# Reading a minibinder's interface with a DUF1491 family protein

The surface this binder covers belongs to a DUF1491 family protein from Rhodospirillales. It comprises an acidic stretch near the N-terminus, a loop bearing an isoleucine, the face of the following helix and a few neighbours, including the C-terminal tail.

Target sequence: MDSVSWDEERIASHVWIMAGIRSSNQRGIPAMLRHRGEAMSGLLLLKIALLDGTARAYTQQRDLDGRLGWMGVPRDEALPEPEIEAYLERTLARDPDLWLVEVEDPQGRNPFAETALG

Starting design: SKREEVLKMLYDPDVQEYLADALEYVAERAKKEGKKVPKKGVVDVKKLLEGADKDYIDSLFDKYSDKYSPFQLVLKIFQAIAEKKIEELNQ

Structure prediction before any mutation:
Amino acid sequence: MDSVSWDEERIASHVWIMAGIRSSNQRGIPAMLRHRGEAMSGLLLLKIALLDGTARAYTQQRDLDGRLGWMGVPRDEALPEPEIEAYLERTLARDPDLWLVEVEDPQGRNPFAETALG
Amino acid sequence: SKREEVLKMLYDPDVQEYLADALEYVAERAKKEGKKVPKKGVVDVKKLLEGADKDYIDSLFDKYSDKYSPFQLVLKIFQAIAEKKIEELNQ
Repeated sequence: MDSVSWDEERIASHVWIMAGIRSSNQRGIPAMLRHRGEAMSGLLLLKIALLDGTARAYTQQRDLDGRLGWMGVPRDEALPEPEIEAYLERTLARDPDLWLVEVEDPQGRNPFAETALG
Repeated sequence: SKREEVLKMLYDPDVQEYLADALEYVAERAKKEGKKVPKKGVVDVKKLLEGADKDYIDSLFDKYSDKYSPFQLVLKIFQAIAEKKIEELNQ
């Protein structure tokens, strides 16, 4: 079931993540791929380095209406970078199909907010 | 209009440059499946668009316009025409 649906309806994770990285860099918000996940349907784990020793991280989550959104992890706040990095490492160890992208932005902008797919 | 915005982005060289590496995935997946792909190298997005069937592009717009933002629809269109070109090589 899922393979027929993805062929016809989806934008592959590889496509929208790699395009999003290029778009972010072109807009002056540095973005880099840290871990390649599952190319078709892997979800994105996003780190935003605030360049003050802290970072925020986000995972993709669907809300009750089925819309794809971003959830702050491990908490919805800026945390010391070592704490964020430890969380990311544990999360990727449990699910290596996730993609990990790191963004550098003191304003904490998410350049993937409109390119993510469910 | 959304159609005008999408058409503008399809032919925008900066957007086309975004997509070259991203669309390489389509060729790589096809190779893993044992399919013929265009001769070696990076997918040339400008040529892909120039060679695509305009009626097919219109059908993709009509089918997906309500499902995607303008940028997402551009991504979907390029992915779909790349997939169609590989399909045609393997008929």

The 91-residue binder lays its helix 2 along target V15, R22 and Q26. Its helix 4 meets target E9, while helix 5 and the loop before it gather around target I11.

All structures and binding changes here are computed, and none has been confirmed by measurement. Each round makes replacements in the best design so far, called the parent.

## Round 1: D12→S, D14→E, Q72→L

Is the variant with D12→S, D14→E and Q72→L predicted to be the better binder?

Prediction: Yes, by a large margin, and it becomes the parent.

In helix 5, binder Q72 hydrogen-bonds to the backbone of target E114, whereas L72 nestles against target I11, A116 and L117. Binder D14 only grazes target Q26, while E14 makes a backbone hydrogen bond with it. Position 12 has no lasting contact either way. Elsewhere, binder K63 gains a salt bridge to target E9. Leucine plausibly suits its nonpolar surroundings, but the three replacements share the credit.

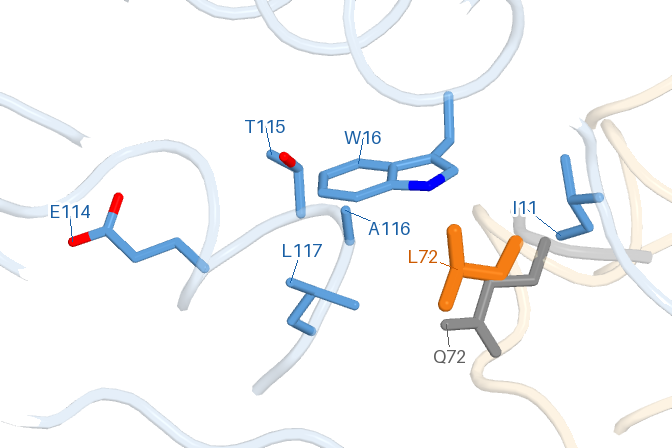
Q72→L near target I11, E114, A116 and L117, with the old side chain in gray, the new one in orange and target residues in blue. Throughout, dashed lines are the polar contacts of just the one model drawn; a bond that most other predictions lack is treated as absent in the text.

## Round 2: A22→V, K76→A, Q79→R

Do A22→V, K76→A and Q79→R improve recognition of the target?

Prediction: No, recognition worsens greatly, and the parent stays.

In the parent, binder A22 sits against target V15, K76 hydrogen-bonds to the backbone of target R10, and Q79 to that of R10 and A12. The variant cannot be placed reliably, so its contacts are unknown. Alanine cannot supply lysine's hydrogen bond, and the two larger residues may crowd the fit.

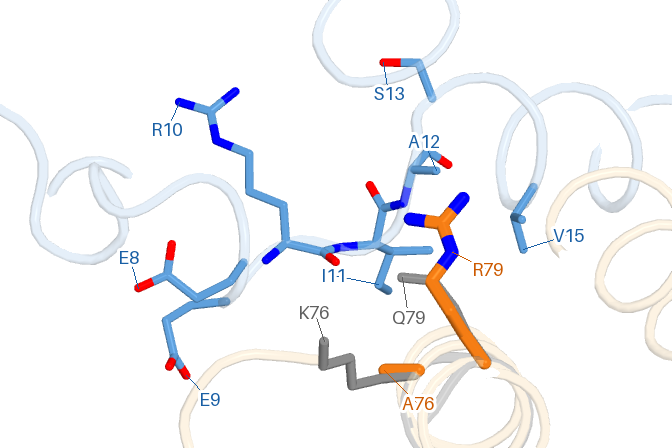
Q79→R and K76→A, overlaid on the parent's pose, near target R10, I11 and A12.

## Round 3: Y68→V, F71→M, K76→L

Would Y68→V, F71→M and K76→L be expected to raise or lower binding?

Prediction: Lower it sharply, most likely. The parent is kept.

Binder Y68, in the loop, and K76 flank target I11 and hydrogen-bond to the backbones of target E9 and R10, respectively. Binder F71 rests on target A19 and T115. No dependable binding arrangement emerges. All three replacements are nonpolar, but neither valine nor leucine can make those side-chain hydrogen bonds.

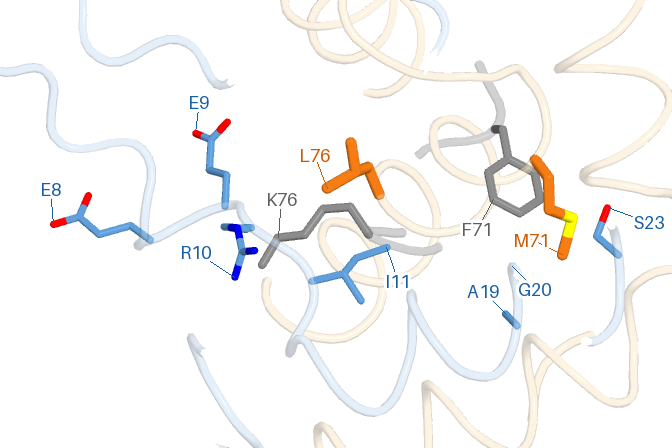
K76→L and F71→M near target R10, I11 and A19.

## Round 4: F71→K, L73→I, K85→Y

Does the F71→K, L73→I, K85→Y variant retain, exceed or fall short of the parent's binding?

Prediction: It falls far short and is dropped.

Of these helix 5 residues, only binder F71 steadily touches the target. The variant's placement is uncertain. A charge beside target A19 is the natural suspect, although the other replacements could disturb the binder's own fold.

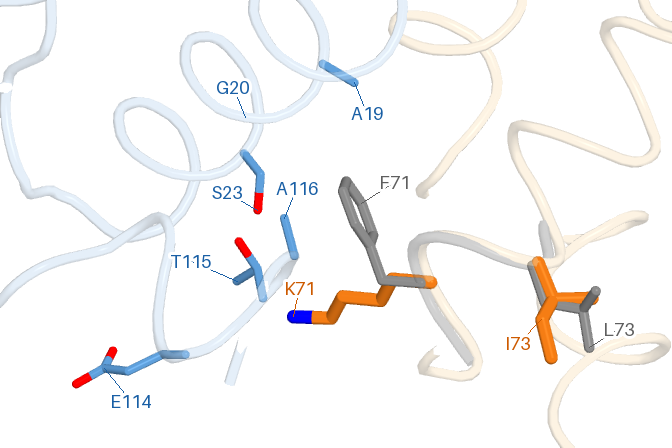
F71→K and L73→I, overlaid on the parent's pose, near target A19, S23 and T115.

## Round 5: K63→N, Y68→V, F71→N

Does the K63→N, Y68→V, F71→N variant gain or lose affinity?

Prediction: It loses a great deal, so the parent stands.

Asparagine lacks the charge that pairs binder K63 with target E9. The other replacements remove the rings covering target I11 and A19. With no trustworthy model of the complex, these possible costs cannot be separated.

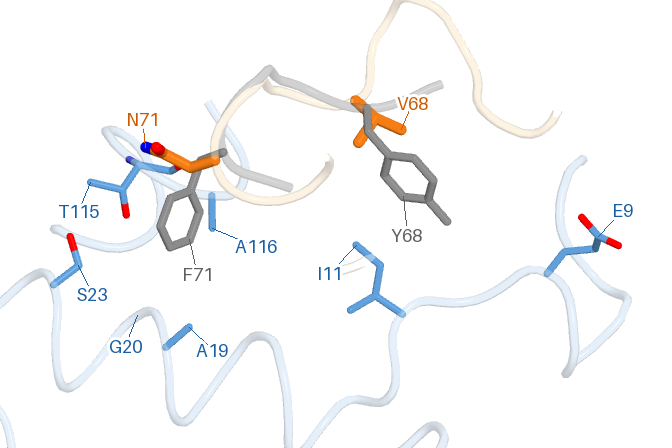
F71→N and Y68→V, overlaid on the parent's pose, near target E9, I11 and A19.

## Round 6: Y64→K

Is the Y64→K variant predicted to be the better binder?

Prediction: No, it is far worse, and the parent remains.

Binder Y64, in helix 4, lies against target E9 and hydrogen-bonds to it. Lysine looks like a natural partner for glutamate, yet this replacement alone leaves the binder without a convincing position. The ring probably provides shape or internal support that an opposite charge cannot replace.

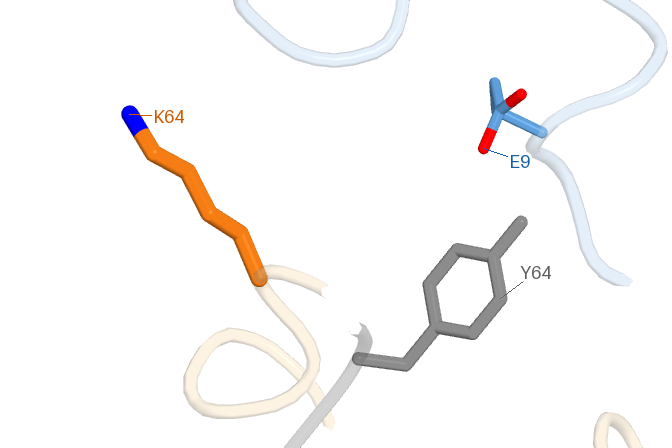
Y64→K, overlaid on the parent's pose, beside target E9.

## Round 7: Y68→E, F71→Y, Q79→N

Do Y68→E, F71→Y and Q79→N improve recognition of the target?

Prediction: No, recognition is much poorer. None is kept.

How the variant docks is unresolved. Glutamate at binder position 68 would bring negative charge near target E9, and tyrosine at 71 would add a hydroxyl near target A19. Asparagine at 79 keeps glutamine's amide but may be too short to reach the backbone of target R10 and A12.

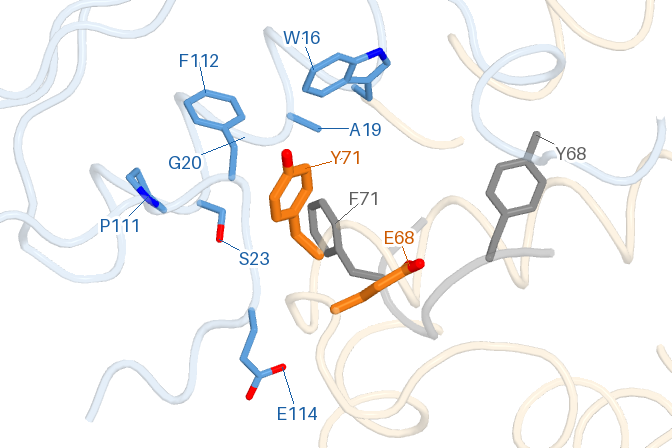
F71→Y and Y68→E near target W16, A19 and S23.

## Round 8: Y18→L, F71→Y, L75→K

Would Y18→L, F71→Y and L75→K be expected to raise or lower binding?

Prediction: Lower it greatly, most likely, leaving the parent in place.

Binder Y18 spans target A19, R22, S23 and Q26, hydrogen-bonding to the last. Binder L75 fills a nonpolar patch formed by target I11, V15, W16 and A19. The variant has no reliable fit. Burying lysine there would probably be costly, though the two aromatic replacements may contribute.

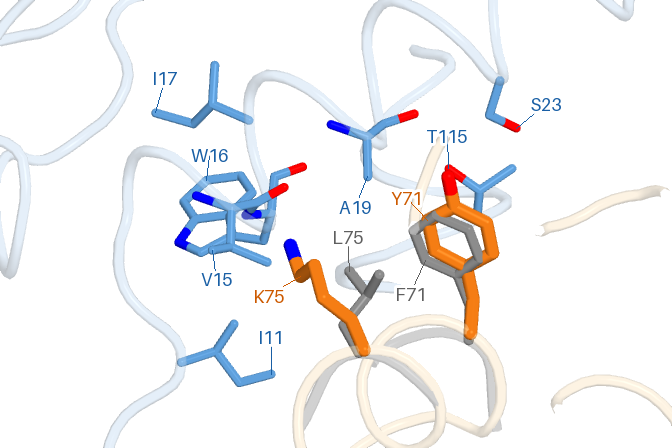
L75→K and F71→Y, overlaid on the parent's pose, near target I11, V15, W16 and A19.

## Round 9: R29→L

Does the R29→L variant retain, exceed or fall short of the parent's binding?

Prediction: It falls short, and R29 stays.

In helix 2, binder R29 leans on target M40, which L29 hardly reaches. Binder Y18 also loses its hydrogen bond to target Q26. Leucine is the more hydrophobic residue, but arginine's length seems more useful here.

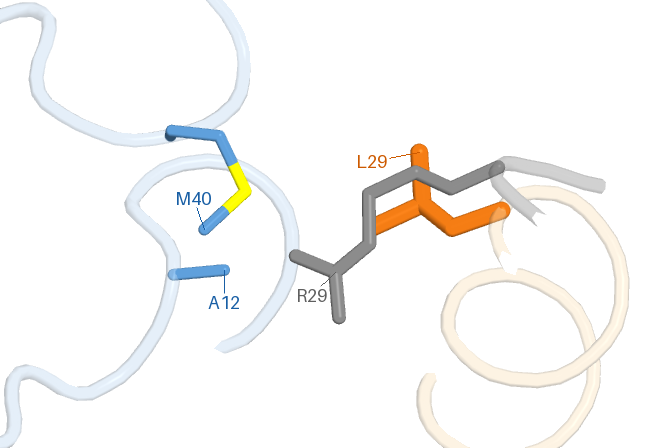
R29→L beside target A12 and M40.

## Round 10: Y18→I, Y25→D, I86→E

Does the Y18→I, Y25→D, I86→E variant gain or lose affinity?

Prediction: It loses heavily and is set aside.

Binder I18 keeps tyrosine's packing partners but not its hydrogen bond to target Q26. Binder Y25 covers target A12, H14, V15 and A39, while D25 trades that for a salt bridge to target R36. Position 86 remains out of contact, and binder F71 loses its hold on target A19 and T115. The new ion pair apparently cannot repay the combined losses.

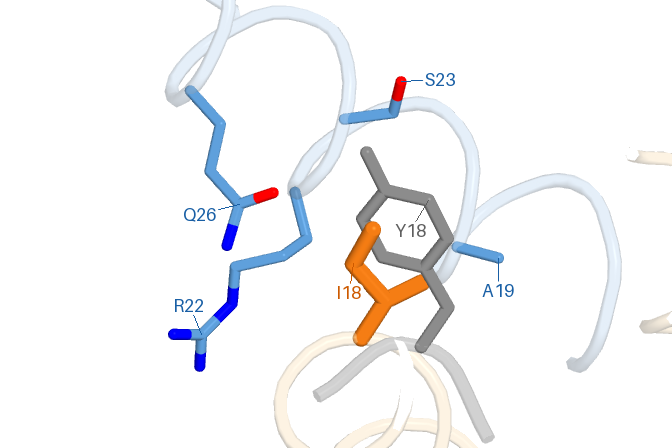
Y18→I near target A19, R22, S23 and Q26.

## Round 11: Y18→F, D21→N, A22→R

Is the Y18→F, D21→N, A22→R variant predicted to be the better binder?

Prediction: No, it is much worse. The parent is unchanged.

The variant cannot be positioned with confidence. It lacks the hydroxyl of binder Y18 and the charge that pairs binder D21 with target R22. It also puts a bulky arginine where alanine meets target V15. Any of these could matter.

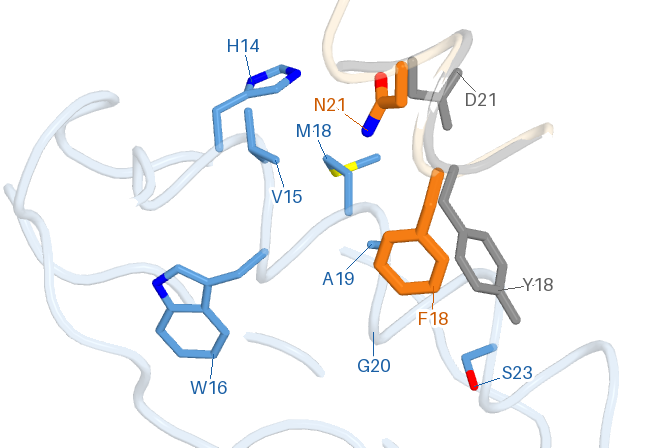
Y18→F and D21→N, overlaid on the parent's pose, near target V15, A19 and S23.

## Round 12: E14→D, K63→I, K76→I

Do E14→D, K63→I and K76→I improve recognition of the target?

Prediction: No, recognition deteriorates sharply, and the parent is retained.

Binder position 14 reverts to the aspartate that only brushed target Q26. Isoleucines can reproduce neither the salt bridge from binder K63 to target E9 nor the hydrogen bond from K76 to target R10. The geometry is uncertain, but losing two positive charges beside an acidic stretch is plausibly harmful.

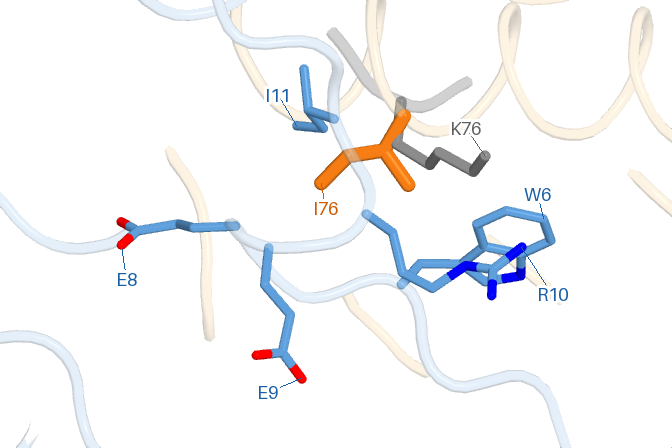
K76→I near target E8, E9, R10 and I11.

## Round 13: D21→E, Y68→F, L72→Y

Would D21→E, Y68→F and L72→Y be expected to raise or lower binding?

Prediction: Lower it steeply, most likely. The parent carries on.

These replacements lengthen the acid facing target R22, remove the hydroxyl near target E9 and enlarge the residue lodged among target I11, A116 and L117. Crowding is possible, but without a credible complex the contacts cannot identify a cause.

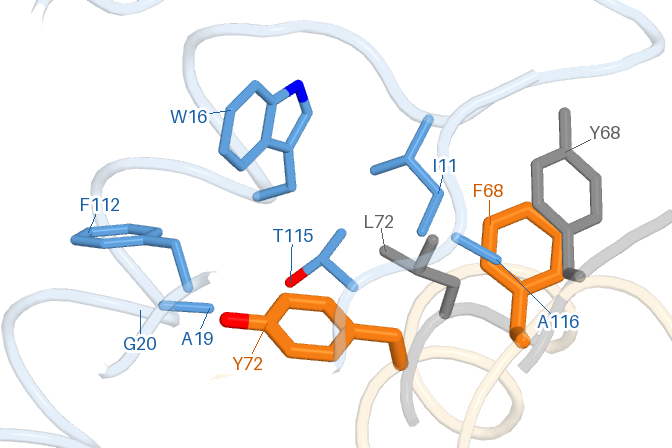
L72→Y and Y68→F near target I11, T115 and A116.

## Round 14: Y25→P

Does the Y25→P variant retain, exceed or fall short of the parent's binding?

Prediction: It falls far short and goes no further.

The variant finds no well-defined seat on the target. Proline removes the ring covering target A12, H14, V15 and A39. It also lacks the backbone NH that a helix uses, so it may distort the binder's helix 2.

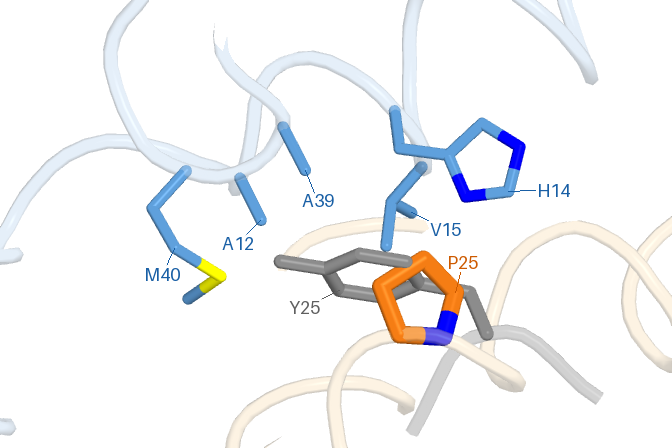
Y25→P near target A12, H14, V15 and A39.

## Round 15: D21→E, Y64→N, Y68→E

Does the D21→E, Y64→N, Y68→E variant gain or lose affinity?

Prediction: It loses a large amount, and the parent holds.

Binder E21 preserves the charge facing target R22, but both tyrosines that engage target E9 are gone, one exchanged for a potentially repelling acid. The binding arrangement is again doubtful. The result agrees with round 6 on the value of Y64, without isolating it.

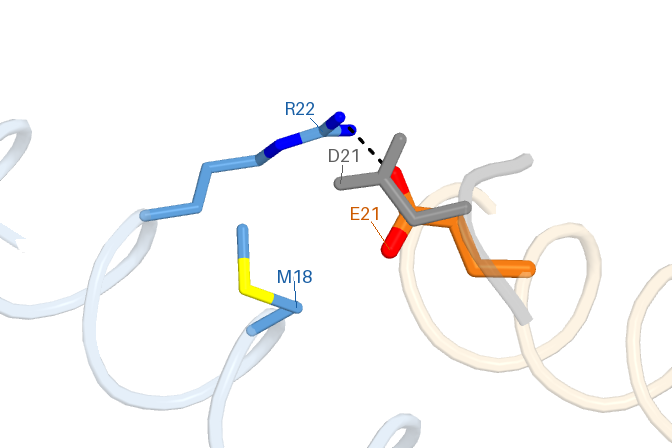
D21→E beside target M18 and R22.

## Round 16: Y25→F

Is the Y25→F variant predicted to be the better binder?

Prediction: Yes, it is better, and it becomes the parent.

Binder F25 keeps tyrosine's contacts with target A12, H14, V15 and A39 and also reaches M40. Elsewhere, binder S69 gains a hydrogen bond to the backbone of target E114. Y25 shows no hydrogen bond to the target, so shedding its hydroxyl probably suits this largely nonpolar patch. Unlike aspartate or proline, phenylalanine preserves the aromatic ring.

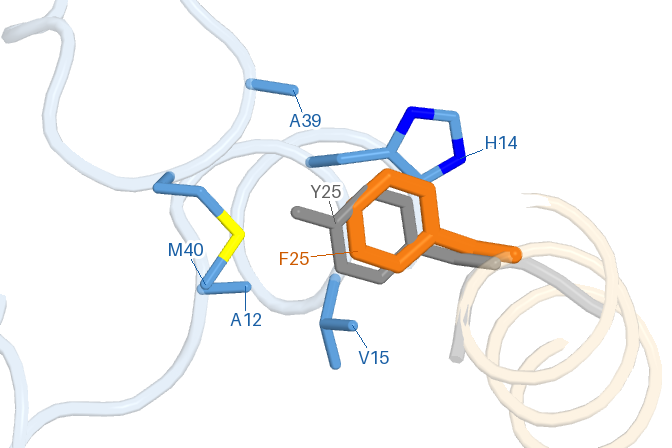
Y25→F near target A12, H14, V15, A39 and M40.

## Round 17: Y68→F

Does Y68→F improve recognition of the target?

Prediction: No, recognition worsens, and Y68 stays.

Binder F68 still meets target I11 and adds L117, but the hydrogen bond to the backbone of target E9 disappears. Farther away, binder E17 loses its salt bridge to target R22, and F25 its contact with target V15. The chemical change is the same as in round 16, but this hydroxyl has a partner and appears to help align the binder.

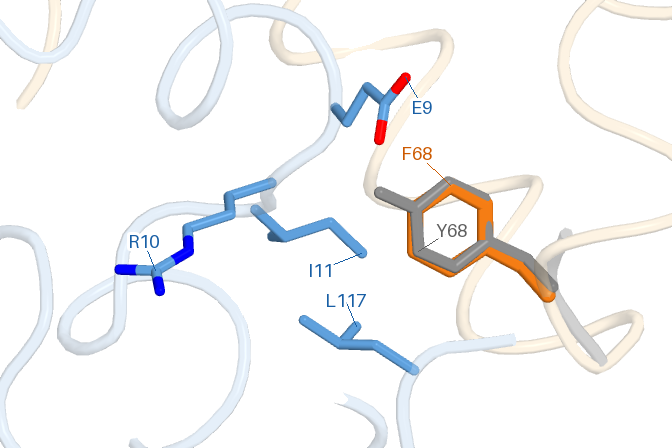
Y68→F near target E9, I11 and L117.

## The resulting design

The best design overall comes from round 16 and carries D12→S, D14→E, Y25→F and Q72→L. It is predicted to bind far better than the start, with a confidently modelled interface.

Final design: SKREEVLKMLYSPEVQEYLADALEFVAERAKKEGKKVPKKGVVDVKKLLEGADKDYIDSLFDKYSDKYSPFLLVLKIFQAIAEKKIEELNQ

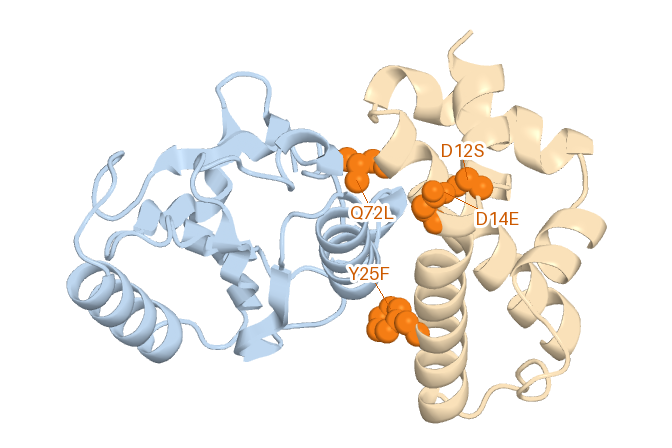
The whole final complex, with the target pale blue, the binder pale orange and side chains that differ from the start as orange spheres.

## What this target wants

The predictions favor a nonpolar centre. Binder F71, L72 and L75 cover the surface around target I11, W16, A19 and the tail, while F25 covers the patch from target V15 to M40, with small A22 beside it.

Around that centre, they favor well-placed polar groups. Binder K63 and Y64 meet target E9, while Y68, K76 and Q79 hydrogen-bond to the target backbone from E9 to A12. Along helix 2, binder E17 and D21 pair with target R22, Y18 lies across the target helix, and the long R29 reaches target M40.

Single replacements give the firmest support, and they favor phenylalanine at 25, arginine at 29 and tyrosines at 64 and 68. The other preferences rest on modelled contacts and grouped changes. The predictions argue against charge in the nonpolar patches, proline within helix 2, and trading a ring or a partnered hydroxyl for a contact that merely looks complementary.